# Side-chain swaps in a nanobody against a NUDIX hydrolase

The target is a NUDIX hydrolase from Gammaproteobacteria, possibly a single domain of it.

Target sequence: MKNLSMAVVVKQGKVLVQNRYRRGKGMVFEFPGGSVDSGESGEQAAIRELWEETGLNGLKVLGNHTAKNSYGGEISSYGGEISYVV

Starting nanobody, numbered sequentially along the chain: QVQLVESGGGLVQAGGSLRLSCAASGYTDSIIVTGWFRQAPGKEREGVAAMLIRFGLPLYADSVKGRFTISRDKGKNTVYLQMDSLKPEDTATYYCAAAVLVEFRQIELHWGQGTQVTVSS

Structure prediction before any mutation:
Amino acid sequence: MKNLSMAVVVKQGKVLVQNRYRRGKGMVFEFPGGSVDSGESGEQAAIRELWEETGLNGLKVLGNHTAKNSYGGEISSYGGEISYVV
Amino acid sequence: QVQLVESGGGLVQAGGSLRLSCAASGYTDSIIVTGWFRQAPGKEREGVAAMLIRFGLPLYADSVKGRFTISRDKGKNTVYLQMDSLKPEDTATYYCAAAVLVEFRQIELHWGQGTQVTVSS
């Protein structure tokens, strides 16, 4: 069972998205995110993935949502604001 | 698939109010964020407000905080922007946008056609 987490980050009314290449799809828009590692919460994973993928930290988490994925794990999202850029 | 229709723009005097609506149709269950952007002639498009739909969480640009309120219909298909204490610098074309989640963290962006807001002094 693999849990997934993503960050929905807002700054000045704009939501952060990444433009990434995906084999078979070309360039797509994605929120920062990935798998929840052993020993971390979904929130910790969203914050870690945000930092790893964008270099941003300082996310003030203001909300969350969890649903089950088709493989029996959980998909979580953590939304909030960021006030600075690394 | 997802279609956004804005309404409520117009001409108003400074200090006045307007309420914009963004009605969504199609596969709306997958909308995770609805937001408002604006663009004045000769300026870059800027964010105004976002509603993180699944969280019920409104977030604002500093320039409008305290004056504008983003909200949603309890039926979840319409998002509103209540604009109070309008200033001439709020004059712009206002666009509704939605992020539709198509699989884990992957989104499609959809835009409305825009509605003009003009604030006279």

All structures and binding effects described here are computed predictions, and none has been measured.

## 1. V33P + L57V + Q106E

With V33P + L57V + Q106E, predicted affinity falls, so the starting design remains the parent. In CDR3, E106 turns a hydrogen bond with target K25 into a salt bridge. P33 in CDR1 adds target V8 and F31, and V57 in CDR2 still touches target L62. However, binder I32, L52 and F55 each give up some packing, which may outweigh these gains.

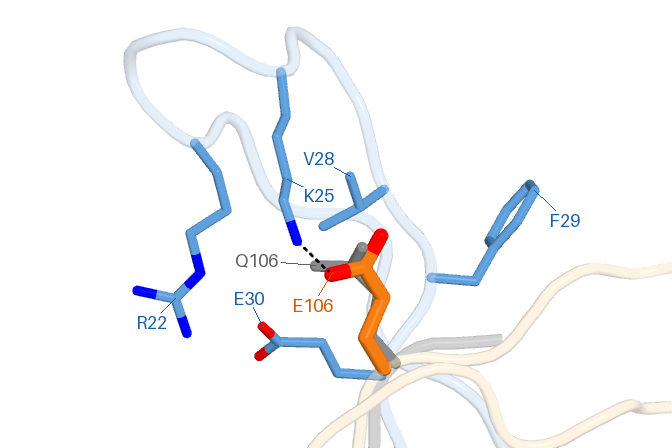
Q106E near target K25, V28 and E30, with the old side chain gray, the new one orange and target residues blue. Dashes in these pictures mark polar contacts in a single prediction; the discussion ignores those that don't recur across predictions.

## 2. F55W + L57I

F55W + L57I is expected to enhance affinity and becomes the parent. W55 covers much the same target strands as phenylalanine, around G63, H65 and G79, but also hydrogen-bonds to the backbone of target N64. Tryptophan's ring NH offers a donor that phenylalanine lacks, a plausible source of the gain. I57 keeps the contact with target L62 and may also contribute.

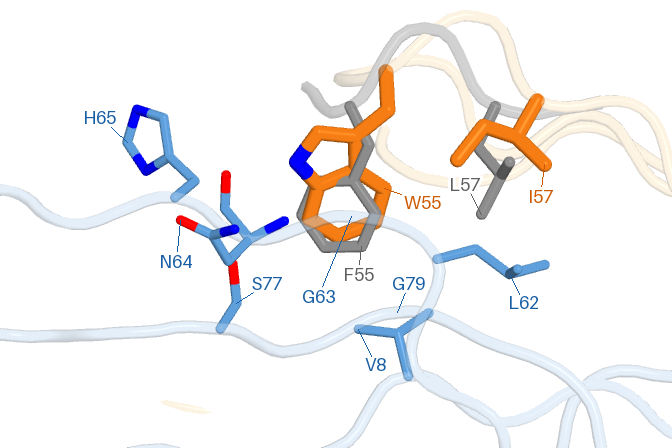
F55W + L57I beside target L62, G63, N64, H65 and G79.

## 3. W55F + I57R + A99M

Predicted binding is much weaker for W55F + I57R + A99M. R57 forms a salt bridge with target E81, and M99 in CDR3 reaches target V15 and F31. Against that, F55 cannot keep the bond to target N64, and binder V33, F37 and A50 lose their packing. The new contacts apparently do not compensate.

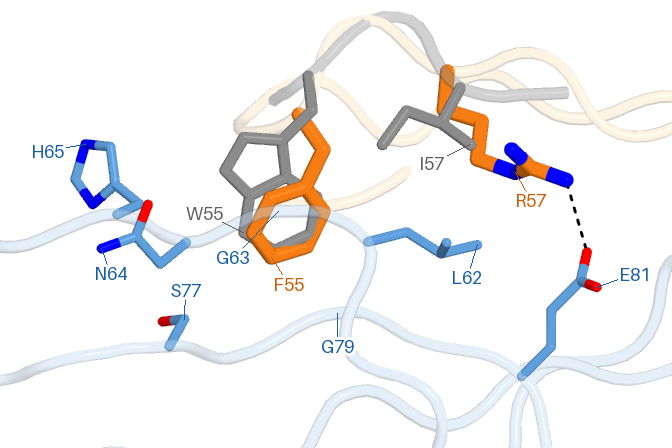
W55F + I57R with target L62, N64 and E81.

## 4. L52V + I107T

The candidate L52V + I107T ranks worse than the parent. V52 in CDR2 trades target G79 for V8. In CDR3, I107 lies against target V17, F29 and F31, whereas T107 keeps the backbone pairing with F29 and adds a hydrogen bond, but packs only against F31. A smaller, polar side chain probably covers this hydrophobic patch less well.

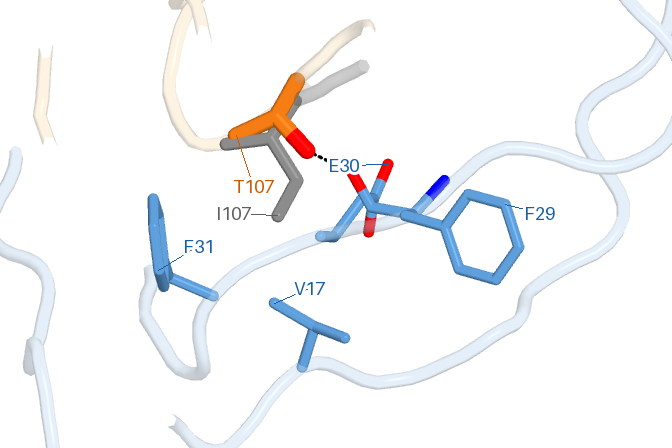
I107T against target V17, F29 and F31.

## 5. A99H

A99H alone raises predicted affinity and is carried forward. Alanine makes no lasting contact with the target, while the histidine ring reaches target V15, likely filling unused space. M99 also reached V15, but its companion swaps prevent a fair comparison.

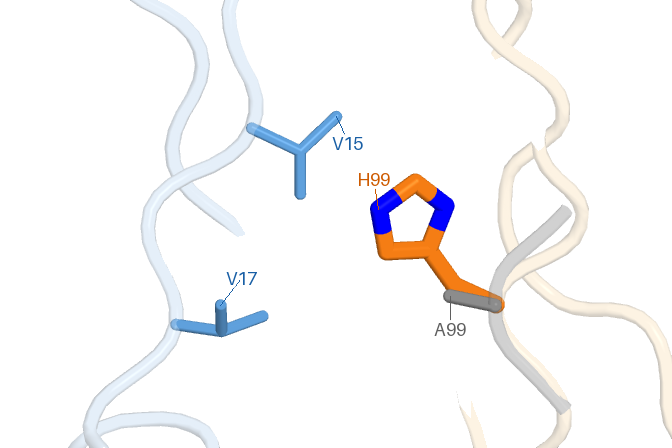
A99H next to target V15 and V17.

## 6. A50E + L52E

A50E + L52E is expected to be a far weaker binder. E50 in CDR2 extends from target V10 to G13 and V15, E52 leaves target G79 and only grazes V8, and binder W55 loses its hydrogen bond. Carboxylates are costly to strip of water, and these valines offer no compensating charge.

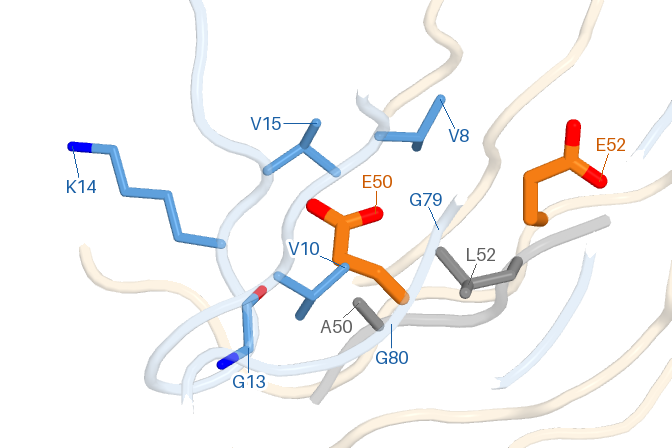
A50E + L52E among target V8, V10, V15 and G79.

## 7. R105N

R105N leaves predicted affinity about unchanged, and the parent stays. In CDR3, R105 forms salt bridges with target E30 and E53 but also sits near the positive target R20 and R22. Asparagine gives up both attraction and repulsion while retaining the backbone pairing with target F31. The charge effects may roughly cancel.

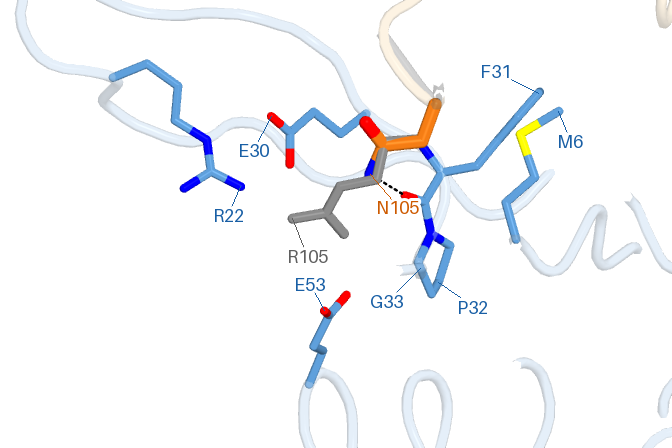
R105N with target R22, E30, F31 and E53.

## 8. L52Y + R54Q + L101I

Predicted affinity drops sharply with L52Y + R54Q + L101I. Y52 gains hydrogen bonds to the backbone of target V8 and G80, and I101 in CDR3 adds target F31 to M6. Yet Q54 loses arginine's bond to target S77 and scarcely meets H65, while binder W55 loses its bond to target N64. The bulky tyrosine may disturb CDR2, or the loss of arginine may be responsible.

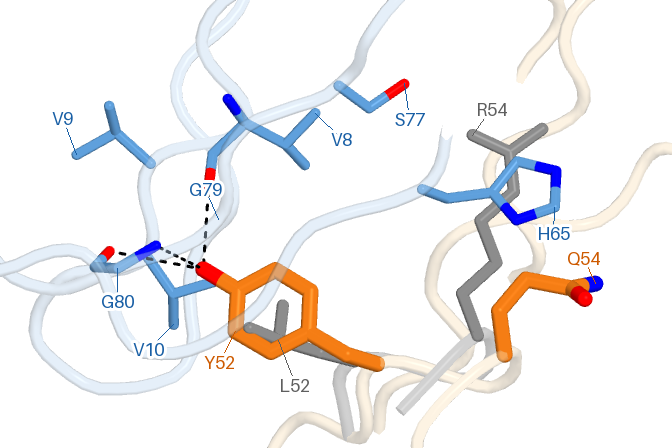
L52Y + R54Q near target V8, H65, S77 and G80.

## 9. L52M + E103I + L109V

L52M + E103I + L109V ranks level with the parent and is not kept. Flexible, nonpolar M52 retains target G79 and adds V8 and G80. In CDR3, I103 loses the salt bridge to target K25, and V109 no longer reaches target F29. Either those contacts matter little or methionine offsets their loss.

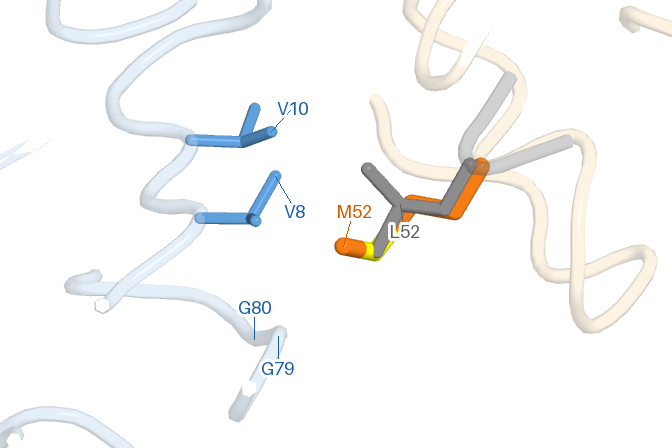
L52M beside target V8, G79 and G80.

## 10. L52A + L101F

For L52A + L101F, predicted binding is far weaker. The candidate cannot be placed reliably on the target, so its contacts offer no explanation. Alanine might leave a gap where L52 meets target G79, or phenylalanine might crowd the place where L101 meets target M6.

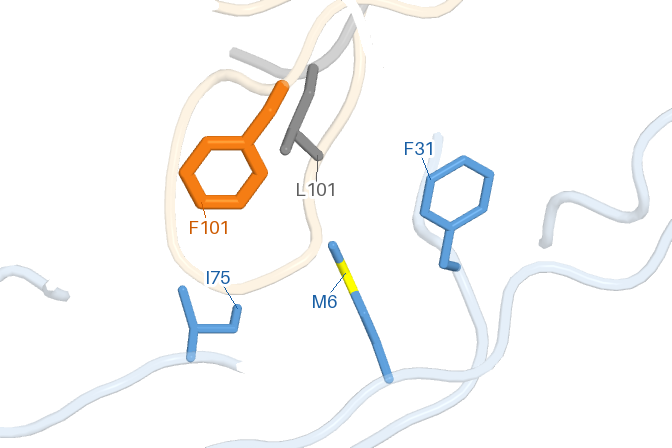
L101F with target M6, F31 and I75.

## 11. V33R + R54S + R105K

V33R + R54S + R105K is expected to reduce affinity greatly. Again, no trustworthy binding arrangement emerges. Arginine puts a long, charged group where V33 touches target V15, and serine is much shorter than the R54 that reaches target H65 and S77. Since position 105 tolerates asparagine, those swaps are likelier causes than the conservative lysine.

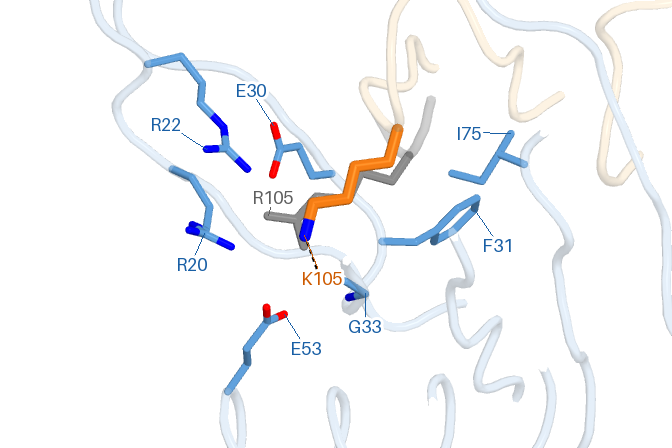
R105K near target R20, R22, E30 and E53.

## 12. L52H + I57Y + F104H

The combination L52H + I57Y + F104H ranks much worse. F104 in CDR3 spreads across target L4, S5, M6, G33, G34 and I75, but the smaller, more polar histidine retains only L4. H52 shifts from target G79 to H65 and S77, while Y57 stays on target L62. The lost packing at 104 is a plausible contributor.

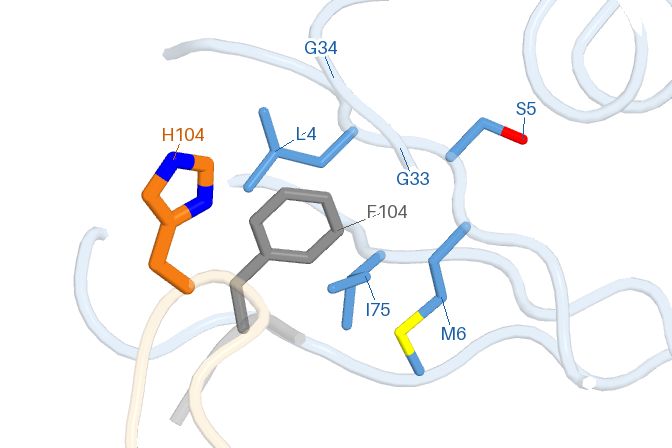
F104H against target L4, M6, G34 and I75.

## 13. R54H + F104Q + Q106K

Predicted affinity falls with R54H + F104Q + Q106K. Q104 touches only target L4 and Y71, and neighboring binder R105 loses its backbone pairing with target F31. H54 and K106 lose hydrogen bonds to target S77 and K25, respectively. Phenylalanine may help seat this stretch of CDR3, though its effect is not isolated.

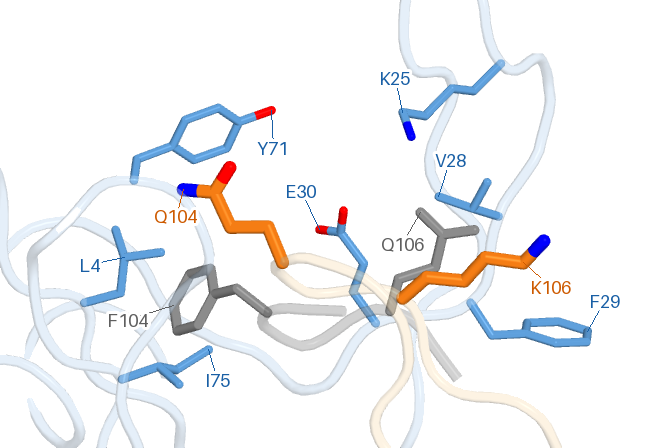
F104Q + Q106K with target L4, K25, V28 and Y71.

## 14. I32Q + Q106R + L109T

I32Q + Q106R + L109T is expected to be a stronger binder and becomes the parent. Q32 in CDR1 still touches target F31. R106 keeps target V28 but replaces the hydrogen bond to K25 with a close approach of like charges, and T109 leaves target F29. Binder W55, F104 and I107 also shed some packing. These contacts do not explain the gain.

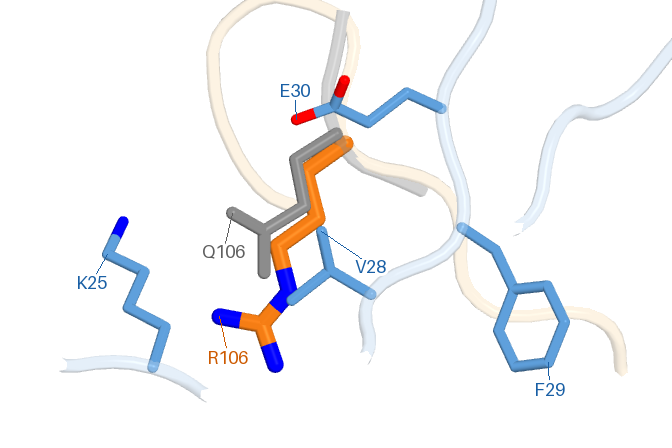
Q106R beside target K25 and V28.

## 15. L101E + R105K

With L101E + R105K, predicted binding holds about steady, and the parent is retained. E101 still touches target M6. K105 loses the salt bridge to target E53 but keeps the one to E30, along with the backbone pairing to F31. This further suggests that arginine itself is not essential here.

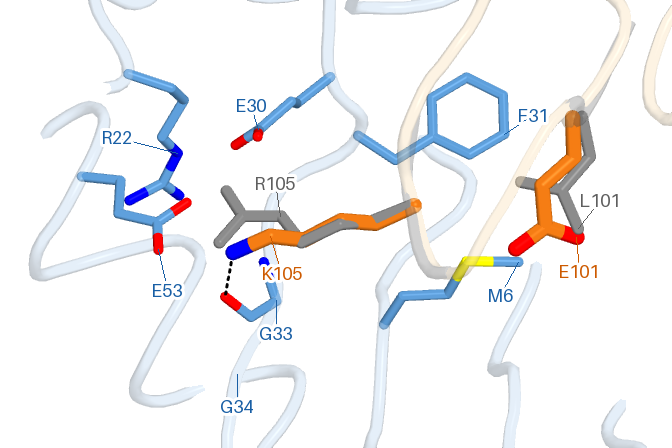
L101E + R105K near target M6, E30, F31 and E53.

## 16. A50S + R54K + R105Y

A50S + R54K + R105Y lowers predicted affinity steeply. S50 adds a hydrogen bond to the backbone of target G13, but K54 loses the parent's bond to target H65. Y105 gives up the salt bridges and spreads onto target L4 and G34, while binder F104 loses target S5, M6 and G34. The neighboring rings may compete for one surface.

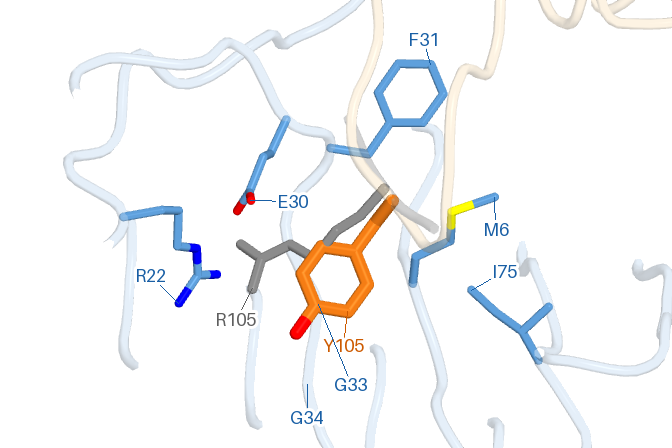
R105Y with target M6, E30, F31 and G34.

## 17. W55F + I57S

Predicted binding is much weaker after W55F + I57S. F55 touches more of the target, adding H65, S77 and Y78, but loses the backbone bond to N64. Small, polar S57 hardly reaches target L62, and binder R54 loses its bond to target H65. A broader footprint seems a poor substitute for these interactions.

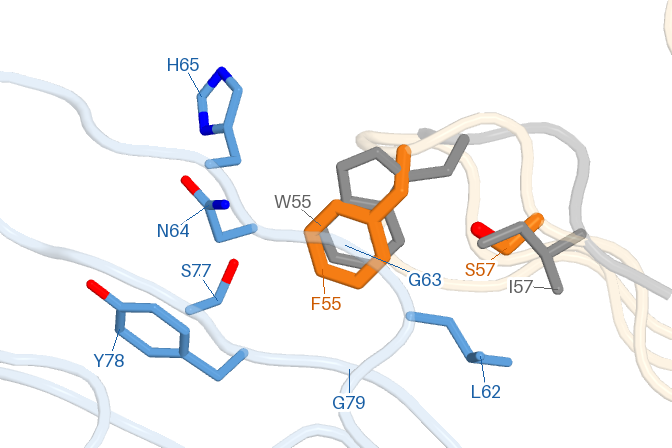
W55F + I57S beside target L62, N64, H65 and Y78.

## 18. L52R

L52R on its own ranks far worse. No dependable model of the complex is obtained. Leucine rests against target G79, near V8 and V10, so a long, charged side chain probably finds neither room nor a partner. This single swap shows that a position with little contact can still be restrictive.

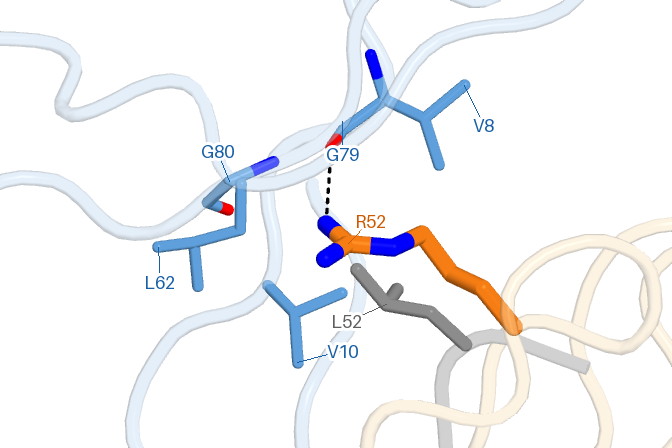
L52R among target V8, V10 and G79.

## 19. V33D + A50F + F104Y

V33D + A50F + F104Y is expected to bind far more weakly. D33 only brushes the hydrophobic target V8, V15 and F31. F50 moves from target V10 to G13, K14 and V15, while framework residues F37 and A61 lose contact with the target. Y104 keeps only target L4 and I75. Misplaced charge, excess bulk and the added hydroxyl could each contribute.

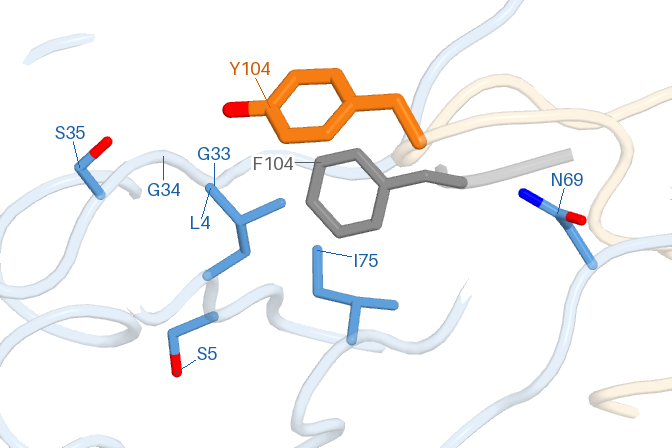
F104Y with target L4, S5, G34 and I75.

## The resulting design

Candidate 14 is the best overall, carrying I32Q + F55W + L57I + A99H + Q106R + L109T. Its predicted binding is far stronger than that of the starting design, and its interface is modelled with confidence.

Final sequence: QVQLVESGGGLVQAGGSLRLSCAASGYTDSIQVTGWFRQAPGKEREGVAAMLIRWGIPLYADSVKGRFTISRDKGKNTVYLQMDSLKPEDTATYYCAAHVLVEFRRIETHWGQGTQVTVSS

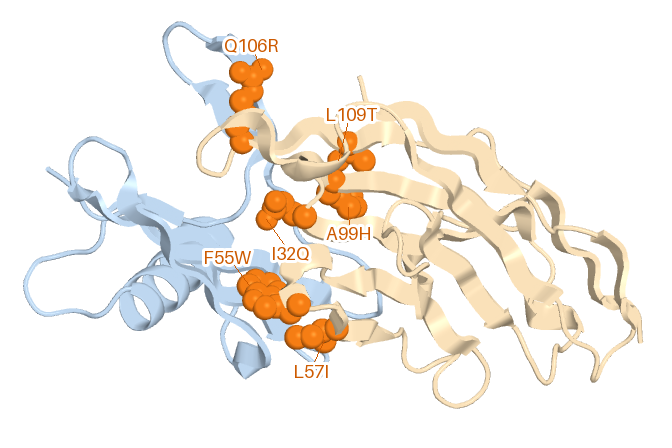
The final complex, with the target pale blue, the binder pale orange and side chains that differ from the start as orange spheres.

## What the predictions favor

In CDR2, the predictions favor tryptophan at 55, bonded to the backbone of target N64, with isoleucine at 57 against target L62. Position 52 suits leucine, or perhaps methionine, over target G79. Every candidate replacing the small A50 or the long R54 ranks worse, although always with other swaps present.

In CDR3, histidine at 99 is preferred to alanine against target V15. Phenylalanine at 104 appears to suit the surface around target L4, M6 and I75, and isoleucine at 107 suits target V17 and F31. Binder positions 105 and 107 pair with the backbone of target F31 and F29, and 105 accepts asparagine or lysine as well as arginine. The final Q32, R106 and T109 are supported only as a set.

The predictions argue against arginine at 52 and, less directly, against other charges facing the target's valines from positions 33, 50 and 52. Rings at 50, 52 or 105 and polar replacements for F104 also appear only in candidates that rank worse. Overall, this target seems to reward well-fitted nonpolar packing and preserved backbone hydrogen bonds more than added salt bridges.